# Side-chain requirements of a minibinder against Chloroflexota TsaB

The starting design is a helical minibinder of 93 residues that the model cannot place on its target with any certainty. That target is TsaB from Chloroflexota, the type 1 dimerization subunit of the tRNA (adenosine(37)-N6)-threonylcarbamoyltransferase complex.

Target sequence: MLVAIDTATSHASLALHDGFRVRVEHTWETSRRHTVELMPRLVAALEQLGLGAEHLSGVAVTRGPGSFTGLRVGVALAKGLALARGLPLVGVPTLDVVAAAQGRDRRPLCAVLQAGRRRICVAIYRWRNGEWRMRQEPQLTTWASLVEKTTSPTLFCGEVDQEGAEALAALGELAVLLPAAARLRRAGFLAELAWQRLNRGETDDPATLAPIYLQYPAQ

Starting binder sequence: MAQEVVRVVERYRRQQSGVVGILINDILILAQRIKKESDESEDPPEVAEEKARKDFRDLIESLKYLVKEFGDPNLAAKKVLDSLLDEMEDVVN

Here is the predicted structure of the unmutated complex.
């Protein structure tokens, strides 16, 4: 059983995945209470399946970008689980999770996170070799700048707020905003991405796995 | 109180290396964040302190869940983490 943990933003998710199917998935919105909400929900999910810690075989966690506190909580708990049980650990970029949920399309996919102070964090993906491949690393920007740079038909997903929805609507056919349910980061997809890496023998070293922060000061 | 919790975590961090030390360092960063938010609060000092106590209790509770439910009792790391969390809790309570 692989456990997947996503606390990168106020939208949190956890999943239990047995390598064949998702057995439990919880996705919820929290007001900065990741610390108290995550572990009881994980314990309850295991108990619901009649399972315990001995049935875990790996840990997946979103590593960023995202909120400072949310990422640190998720990464710390994932490392703790991996250490306590001697489990392989896989860190996954936050935006890959929402991108992985989207169906094949020839148009580029722009995945969005809220970054505070009317800023957004965006990454650009293209479908290649059966998956969404990141083509542009996560960057801080604004809706105004993003729409100005959108000159070909593009799909949009992730954390699109009211400002974003209005800005994208103004682009008409150049912007396709995916349905709200499709825009969630769901830990089931985090688990899928992690299983792919585990099946290739690719894990992260708990000693070097660190959150990715976009708020680095300019030098 | 918040500074005393941070000092407890710092002491444990200096005594540990490898993966255990890295985990304790993540705990230290979270504790330092709680202290920083308390120090910078516009609330009355007693209100800011009670919020910090609640935040520390929440952190300790979550980590105790992790260690209790998922810790292998034969791992030396479990003993270190149990000790750390108990000392943090003693300071908070």
């Amino acid at each position: 059983m692989l456990v997947a943990i996503d606390t990168a933003t106020s939208h949190a998710s956890l999943a239990l995945h047995d390598g064949f199917r998702v057995r439990v998935e919880h996705t919820w919105e929290t007001s900065r209470r990741h610390t108290v909400e995550l572990m009881p929900r994980l314990v309850a999910a295991l108990e619901q399946l009649g399972l315990g810690a001995e049935h875990l075989s790996g840990v997946a966690v979103t590593r960023g970008p995202g909120s400072f506190t949310g990422l640190r909580v998720g990464v710390a708990l994932a490392k703790g689980l991996a250490l306590a049980r001697g489990l392989p650990l896989v860190g996954v970029p936050t935006l890959d999770v929402v991108a992985a949920a989207q169906g094949r399309d020839r148009r580029p996919l722009c995945a969005v996170l809220q970054a505070g102070r009317r800023r957004i964090c965006v990454a650009i993906y293209r479908w290649r070799n059966g998956e969404w491949r990141m083509r542009q690393e996560p960057q801080l920007t604004t809706w105004a700048s993003l729409v100005e740079k959108t000159t070909s038909p593009t799909l949009f997903c992730g954390e699109v707020d009211q400002e974003g929805a209005e800005a994208l609507a103004a682009l008409g056919e150049l912007a396709v905003l995916l349905p709200a349910a499709a825009r969630l980061r769901r830990a089931g997809f985090l688990a899928e991405l992690a299983w792919q890496r585990l099946n290739r023998g690719e894990t992260d070293d708990p000693a070097t796995l660190a959150p990715i922060y976009l708020q680095y000061p300019a030098q | 109180m918040a500074q005393e919790v941070v000092r407890v975590v710092e002491r444990y961090r200096r005594q540990q290396s490898g993966v255990v030390g890295i985990l304790i360092n993540d705990i230290l960063i979270l504790a330092q964040r709680i202290k920083k938010e308390s120090d910078e609060s516009e609330d009355p000092p007693e209100v800011a302190e009670e919020k910090a106590r609640k935040d520390f209790r929440d952190l300790i509770e979550s980590l105790k869940y992790l260690v209790k439910e998922f810790g292998d009792p034969n791992l030396a790391a479990k003993k270190v983490l149990d000790s750390l969390l108990d000392e943090m809790e003693d300071v908070v309570n």

All structures, and the effect of every mutation, are computed rather than measured. Each trial mutates the running best, initially the starting design, and is compared with it.

## Binder side chains along helices 2 and 3

The first trial makes L63P in helix 3, where the partners of Leu63 are unknown for lack of a reliable pose. The variant is predicted to associate with the target less readily than the running best and is set aside. Its placement is also uncertain, though proline may distort the helix here or remove a useful hydrophobic side chain.

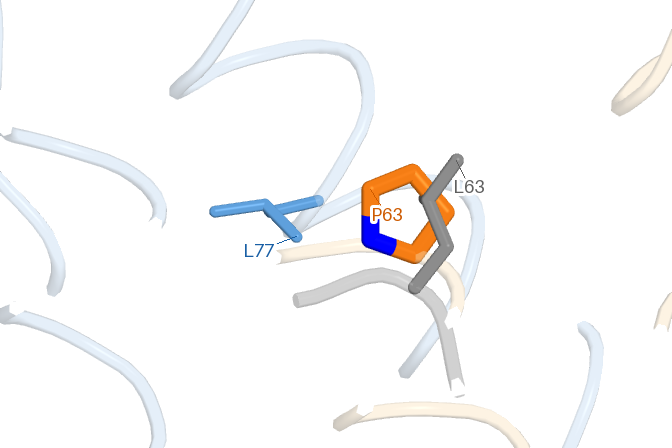
L63P near target Leu77, with the old side chain in gray, the new one in orange and the target in blue. These views use one predicted model apiece and draw its polar contacts as dashes; the text goes by what most predictions agree on, which may be fewer bonds.

L23K puts a charged side chain in place of Leu23 in helix 2, whose contacts are likewise undefined. The mutation is a predicted loss for binding and is dropped. Lys23 cannot be located against the target, so a preference for nonpolar character here is only an inference.

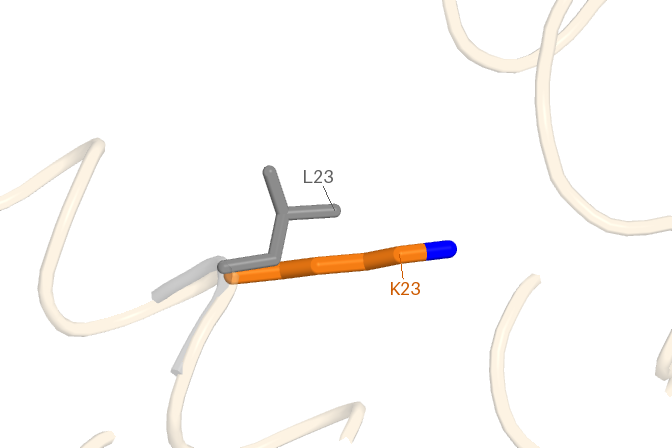
L23K, with the old binder laid onto the new pose and no target residue close enough to draw.

F70L exchanges the ring of Phe70, a helix 3 residue with no assignable partners, for a smaller aliphatic group. The variant and the running best are expected to bind about equally, and Phe70 stays. The pose remains unresolved, but the result suggests that aromaticity is dispensable at this stage.

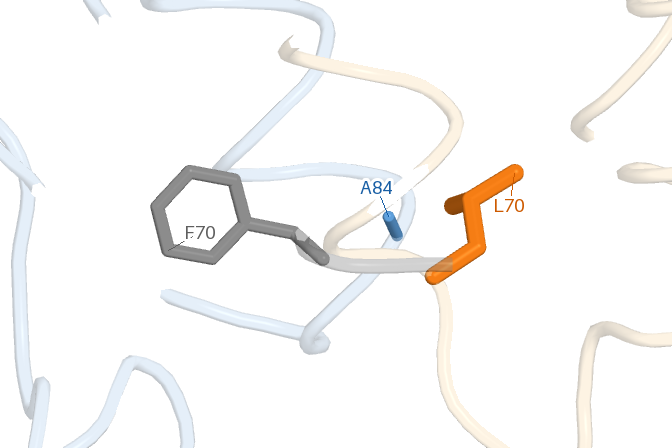
F70L near target Ala84, with the old binder laid onto the new pose.

F70A cuts the same side chain back to a methyl group. Per the model, this probably impairs recognition of the target, and it is not kept. No contacts can be trusted, although the comparison with leucine implies that the position needs hydrophobic bulk.

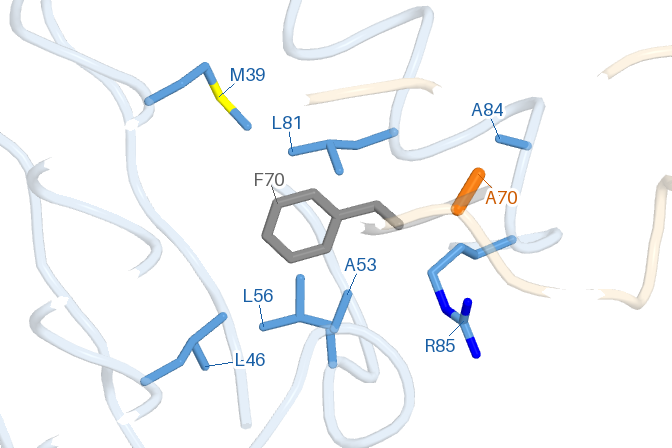
F70A among target Met39, Leu46, Ala53, Leu56 and Leu81.

L66R replaces Leu66, one helical turn away and equally unplaced, with a long cationic residue. The variant is computed to associate less readily than the running best, so leucine is retained. There is still no dependable pose, but charge may be unwelcome on this side of the helix.

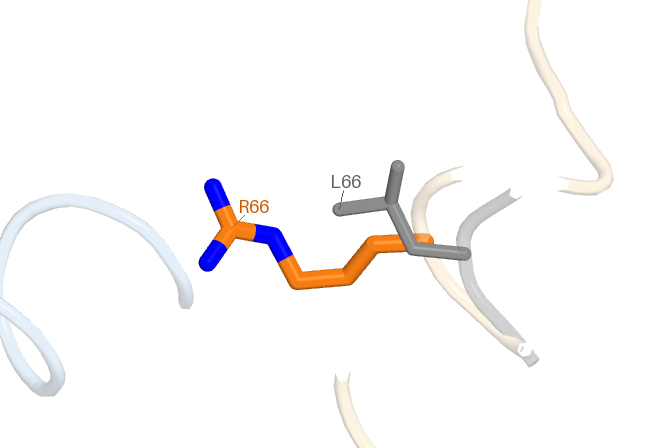
L66R, with the old binder superposed on the new pose and no target residue within drawing distance.

F70Y returns to binder Phe70 and adds a hydroxyl to its ring. This is a modelled loss for binding and is discarded. Although the structure is too uncertain to show why, the leucine, alanine and tyrosine variants together point to a side chain that is both large and wholly nonpolar.

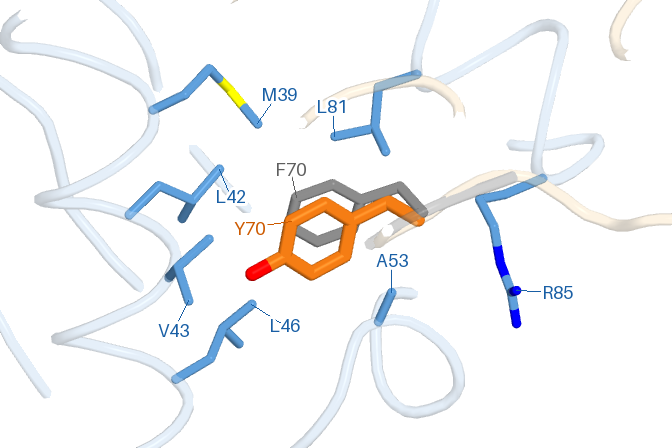
F70Y among target Met39, Leu42, Val43, Leu46 and Leu81.

D58E lengthens Asp58 in helix 3, whose partners are undetermined, by one methylene. Predicted binding is about that of the running best, which keeps its aspartate. The variant has no settled orientation either, and the conserved charge may explain the tolerance.

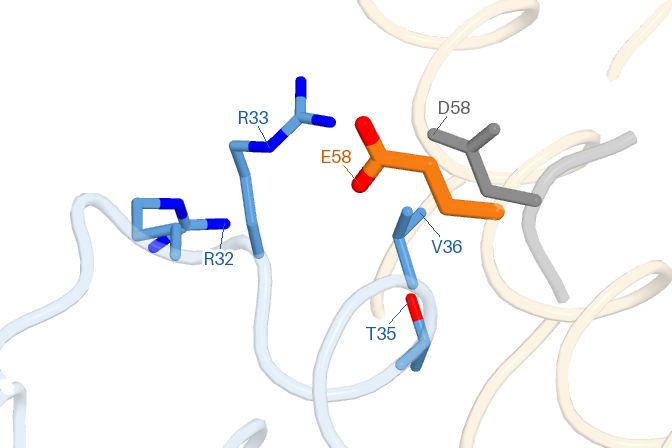
D58E beside target Arg32, Arg33, Thr35 and Val36.

L66D places a short acidic side chain at binder Leu66. According to the model, it probably weakens recognition, and the running best stands. Contacts remain unreadable, but the cost of either charge suggests that this position is better kept hydrophobic.

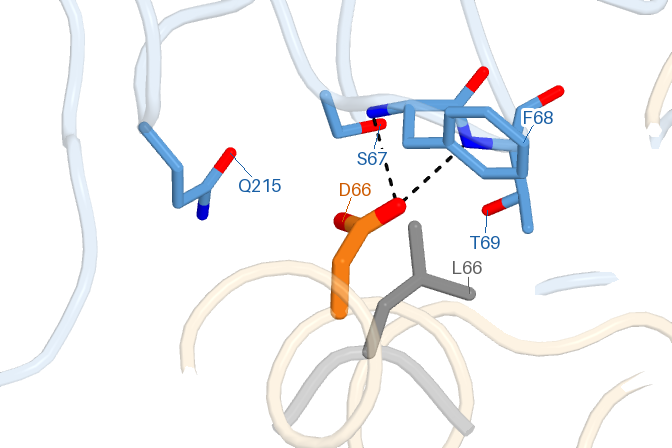
L66D near target Ser67, Phe68, Thr69 and Gln215, with the old binder laid onto the new pose.

V20M substitutes a longer, flexible side chain for Val20 in helix 2, which has no established contacts. The variant is predicted to associate about as readily as the running best and is not carried forward. Met20 makes no consistent contact with the target, which may be why its length matters little.

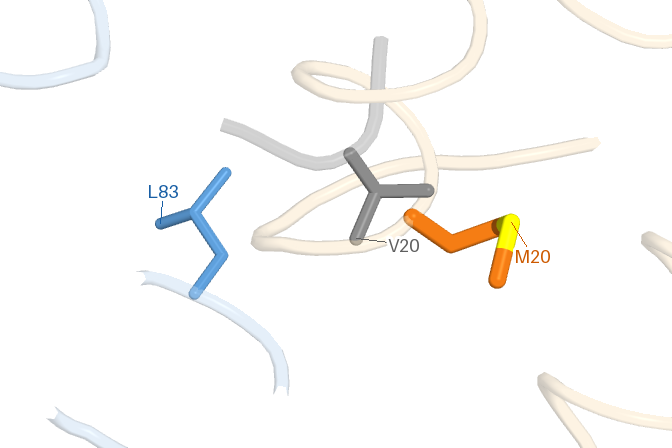
V20M near target Leu83.

## The target surface around Met39 and Leu77

Y65I replaces Tyr65 of helix 3, also without defined partners, with a compact branched residue. The mutation is a predicted gain for binding, and the variant becomes the running best. The binder now has an interpretable pose, with Ile65 resting on target Met39 and Pro40. An aliphatic group plausibly suits this nonpolar patch, though no earlier contacts are available for comparison.

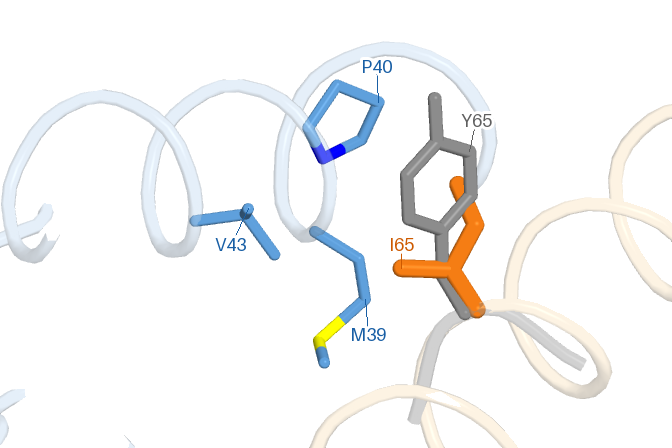
Y65I beside target Met39, Pro40 and Val43.

D26Y alters binder Asp26 in helix 2, which forms salt bridges with target Arg72 and Lys79 and lies against Ala76. The variant is predicted to bind far more weakly than the running best and is rejected. The model can no longer place the binder reliably. Tyrosine cannot pair with the two positive charges as a carboxylate does, and its bulk may also crowd the site.

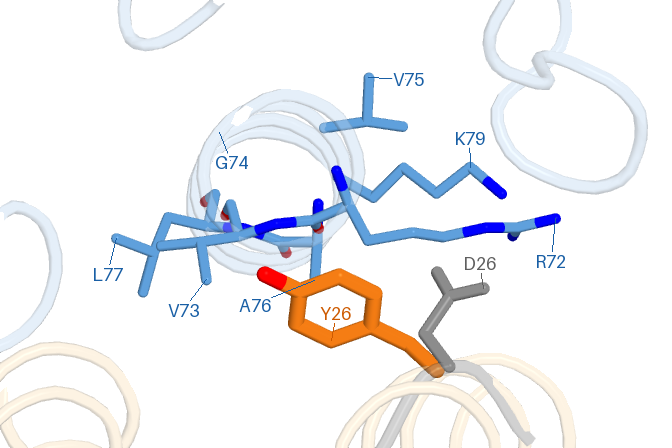
D26Y near target Arg72, Ala76 and Lys79, with the variant laid onto the earlier design's pose.

S62P changes Ser62 in helix 3, which touches target Thr35 and hydrogen-bonds to its backbone. Per the model, the mutation probably enhances recognition, and it is carried forward. Pro62 meets target Thr35, Val36 and Leu77, while binder Asp58 and Leu59 lose contact with target Thr35, and binder Asp26 with target Ala76. The wider nonpolar contact seems to outweigh these losses, the missing hydrogen bond and proline's usual cost in a helix.

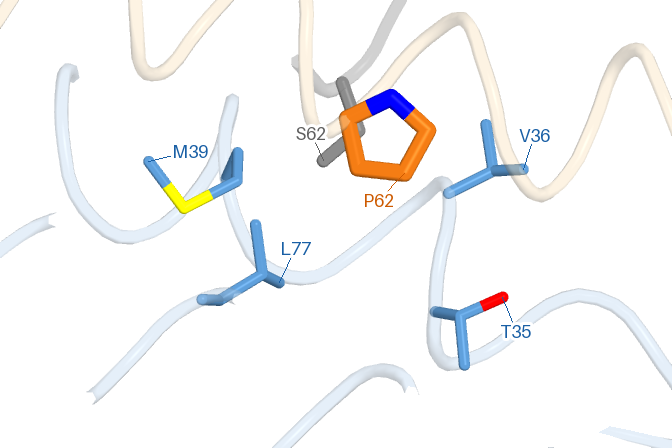
S62P among target Thr35, Val36, Met39 and Leu77.

L63F enlarges binder Leu63, which now sits against target Leu77. The variant is expected to associate more readily than the running best and replaces it. Phe63 reaches both Ala76 and Leu77 of the target, and binder Asp26 regains its contact with Ala76. The ring probably fills space that leucine leaves open, consistent with the poorer result for proline here.

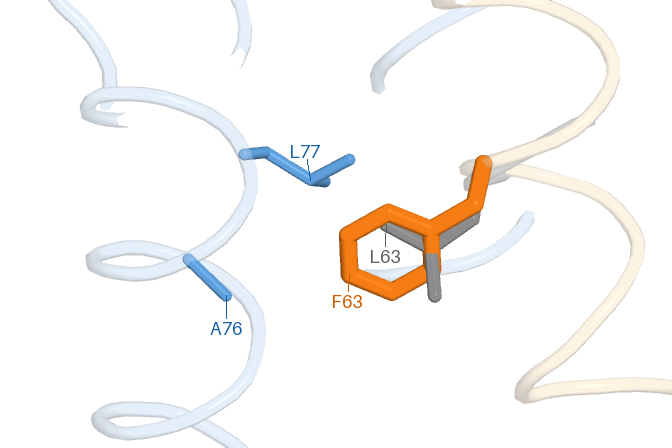
L63F beside target Ala76 and Leu77.

L30Q introduces an amide at Leu30 in helix 2, which leans on target Arg72 and Val73. This is a large predicted loss for binding, and leucine stays. Gln30 keeps both neighbours and adds target Thr69, so lost contacts do not explain the result. A likely cause is the burial of a polar group without compensating hydrogen bonds.

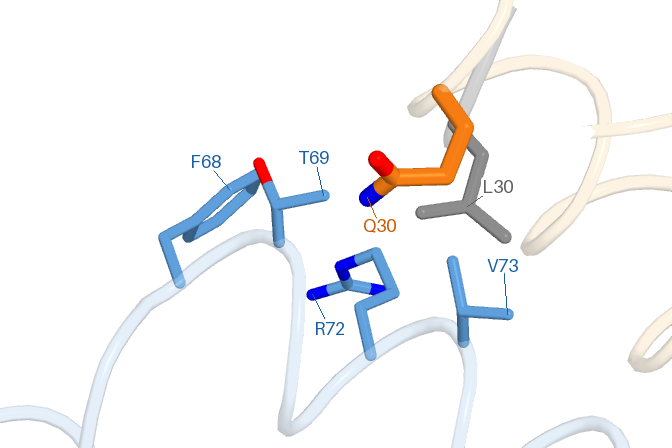
L30Q among target Phe68, Thr69, Arg72 and Val73.

## The target surface around Pro40, Ala84 and Pro206

E61F and P73G are made together in helix 3, where Glu61 only grazes target Val36 and Pro73 has no persistent partner. The double variant is predicted to bind more tightly than the running best, and both mutations are kept. Phe61 covers target Val36 and Pro40, while Gly73 brushes target Ala84 and Arg85. Binder Val20 now touches target Leu83, and binder Asn74 hydrogen-bonds to the target backbone at Leu83 and Ala84. Added hydrophobic contact, a more adaptable helix end or both could be responsible, since neither mutation is tested alone.

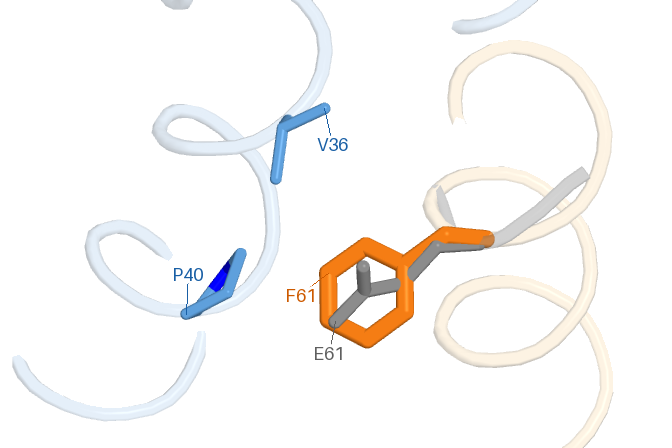
E61F beside target Val36 and Pro40.

G71W adds an indole at Gly71 in helix 3, which is in marginal contact with target Ala84. By the model's account, recognition is probably unchanged, so glycine remains. Trp71 lies on target Leu83 and Ala84 and hydrogen-bonds to the backbone of Gly80. Losses elsewhere may cancel these gains: target Leu83 loses its contact with binder Val20 and its hydrogen bond with binder Asn74, and binder Asp26 no longer packs against target Arg72.

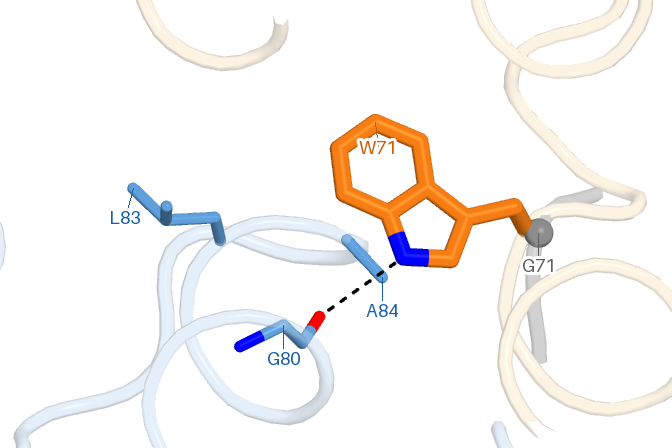
G71W near target Gly80, Leu83 and Ala84.

I22S puts a small polar residue at Ile22 in helix 2, which rests against target loop residues Pro206 and Ala207. The variant is computed to associate more readily and becomes the running best. Ser22 still touches Ala207 and hydrogen-bonds to the backbone of both loop residues and to target Lys79. Binder Val19 gains contact with the loop, while binder Leu23 parts from target Ala76 and Gly80. The hydroxyl probably satisfies polar groups that isoleucine could only cover.

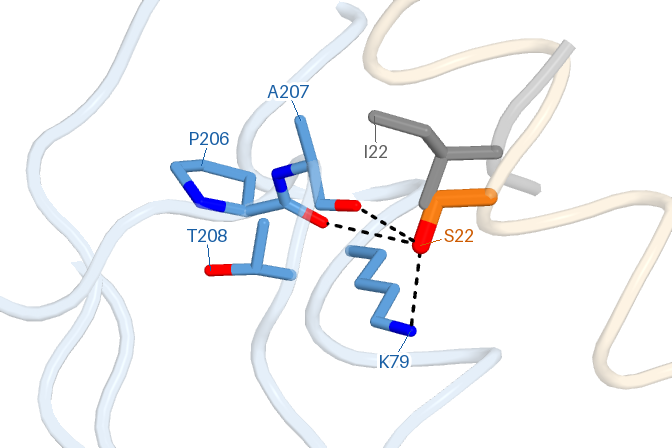
I22S among target Lys79, Pro206, Ala207 and Thr208.

I65Y and G73Y together change binder Ile65, which lies on target Met39 and Pro40, and binder Gly73, which skims target Ala84 and Arg85. The pair is predicted to be roughly neutral for binding and is not adopted. Tyr65 adds target Val43, and Tyr73 contacts target Ala53, Ala84 and Arg85 and hydrogen-bonds to Glu54. However, binder Phe70 loses target Leu42 and Leu56, and binder Asn74 loses its backbone hydrogen bond with target Ala84. Gains and losses may balance, but the separate effects of the two tyrosines are unknown.

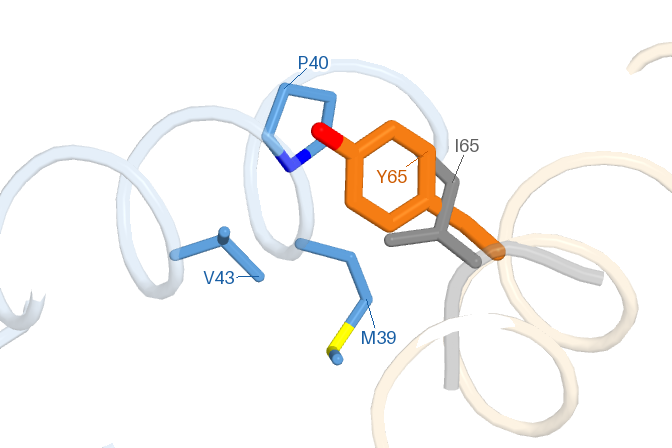
I65Y beside target Met39, Pro40 and Val43.

## The interface as a whole

The best design of the series carries I22S, E61F, S62P, L63F, Y65I and P73G. Its predicted binding ranks far above that of the start, and its interface is modelled with confidence.

Final binder sequence: MAQEVVRVVERYRRQQSGVVGSLINDILILAQRIKKESDESEDPPEVAEEKARKDFRDLIFPFKILVKEFGDGNLAAKKVLDSLLDEMEDVVN

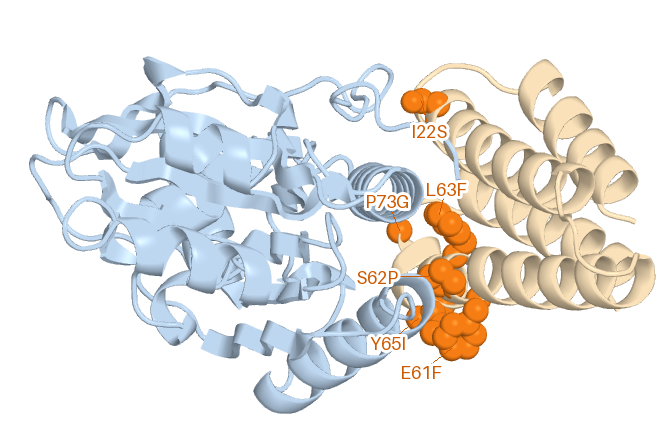
The final complex, with the target in pale blue, the binder in pale orange and side chains that differ from the start as orange spheres.

On binder helix 3, the predictions favor a broad hydrophobic face. Phe70 occupies a pocket lined by target Met39, Leu42, Val43, Leu46, Ala53, Leu56 and Leu81, and Leu66 lies against target Met39, Leu77, Gly80 and Leu81. Pro62, Phe63 and Ile65 extend this face, and Asp58 pairs with target Arg33. Phe61 and Gly73 are supported only as a pair, which comes with hydrogen bonds from binder Asn74 to the target backbone.

On helix 2, the predictions favor mixed chemistry: a small hydrogen-bonding residue at 22 for the target's Pro206 loop, a carboxylate at 26 for target Arg72 and Lys79, and a nonpolar side chain at 30 against target Val73. They argue most strongly against trading that carboxylate for an aromatic ring or making position 30 polar. They also disfavor lysine at binder position 23, proline at 63, either charge at 66, and a small or hydroxyl-bearing residue at 70, and they show no net benefit from large aromatics at 71 or 73 in the variants tried.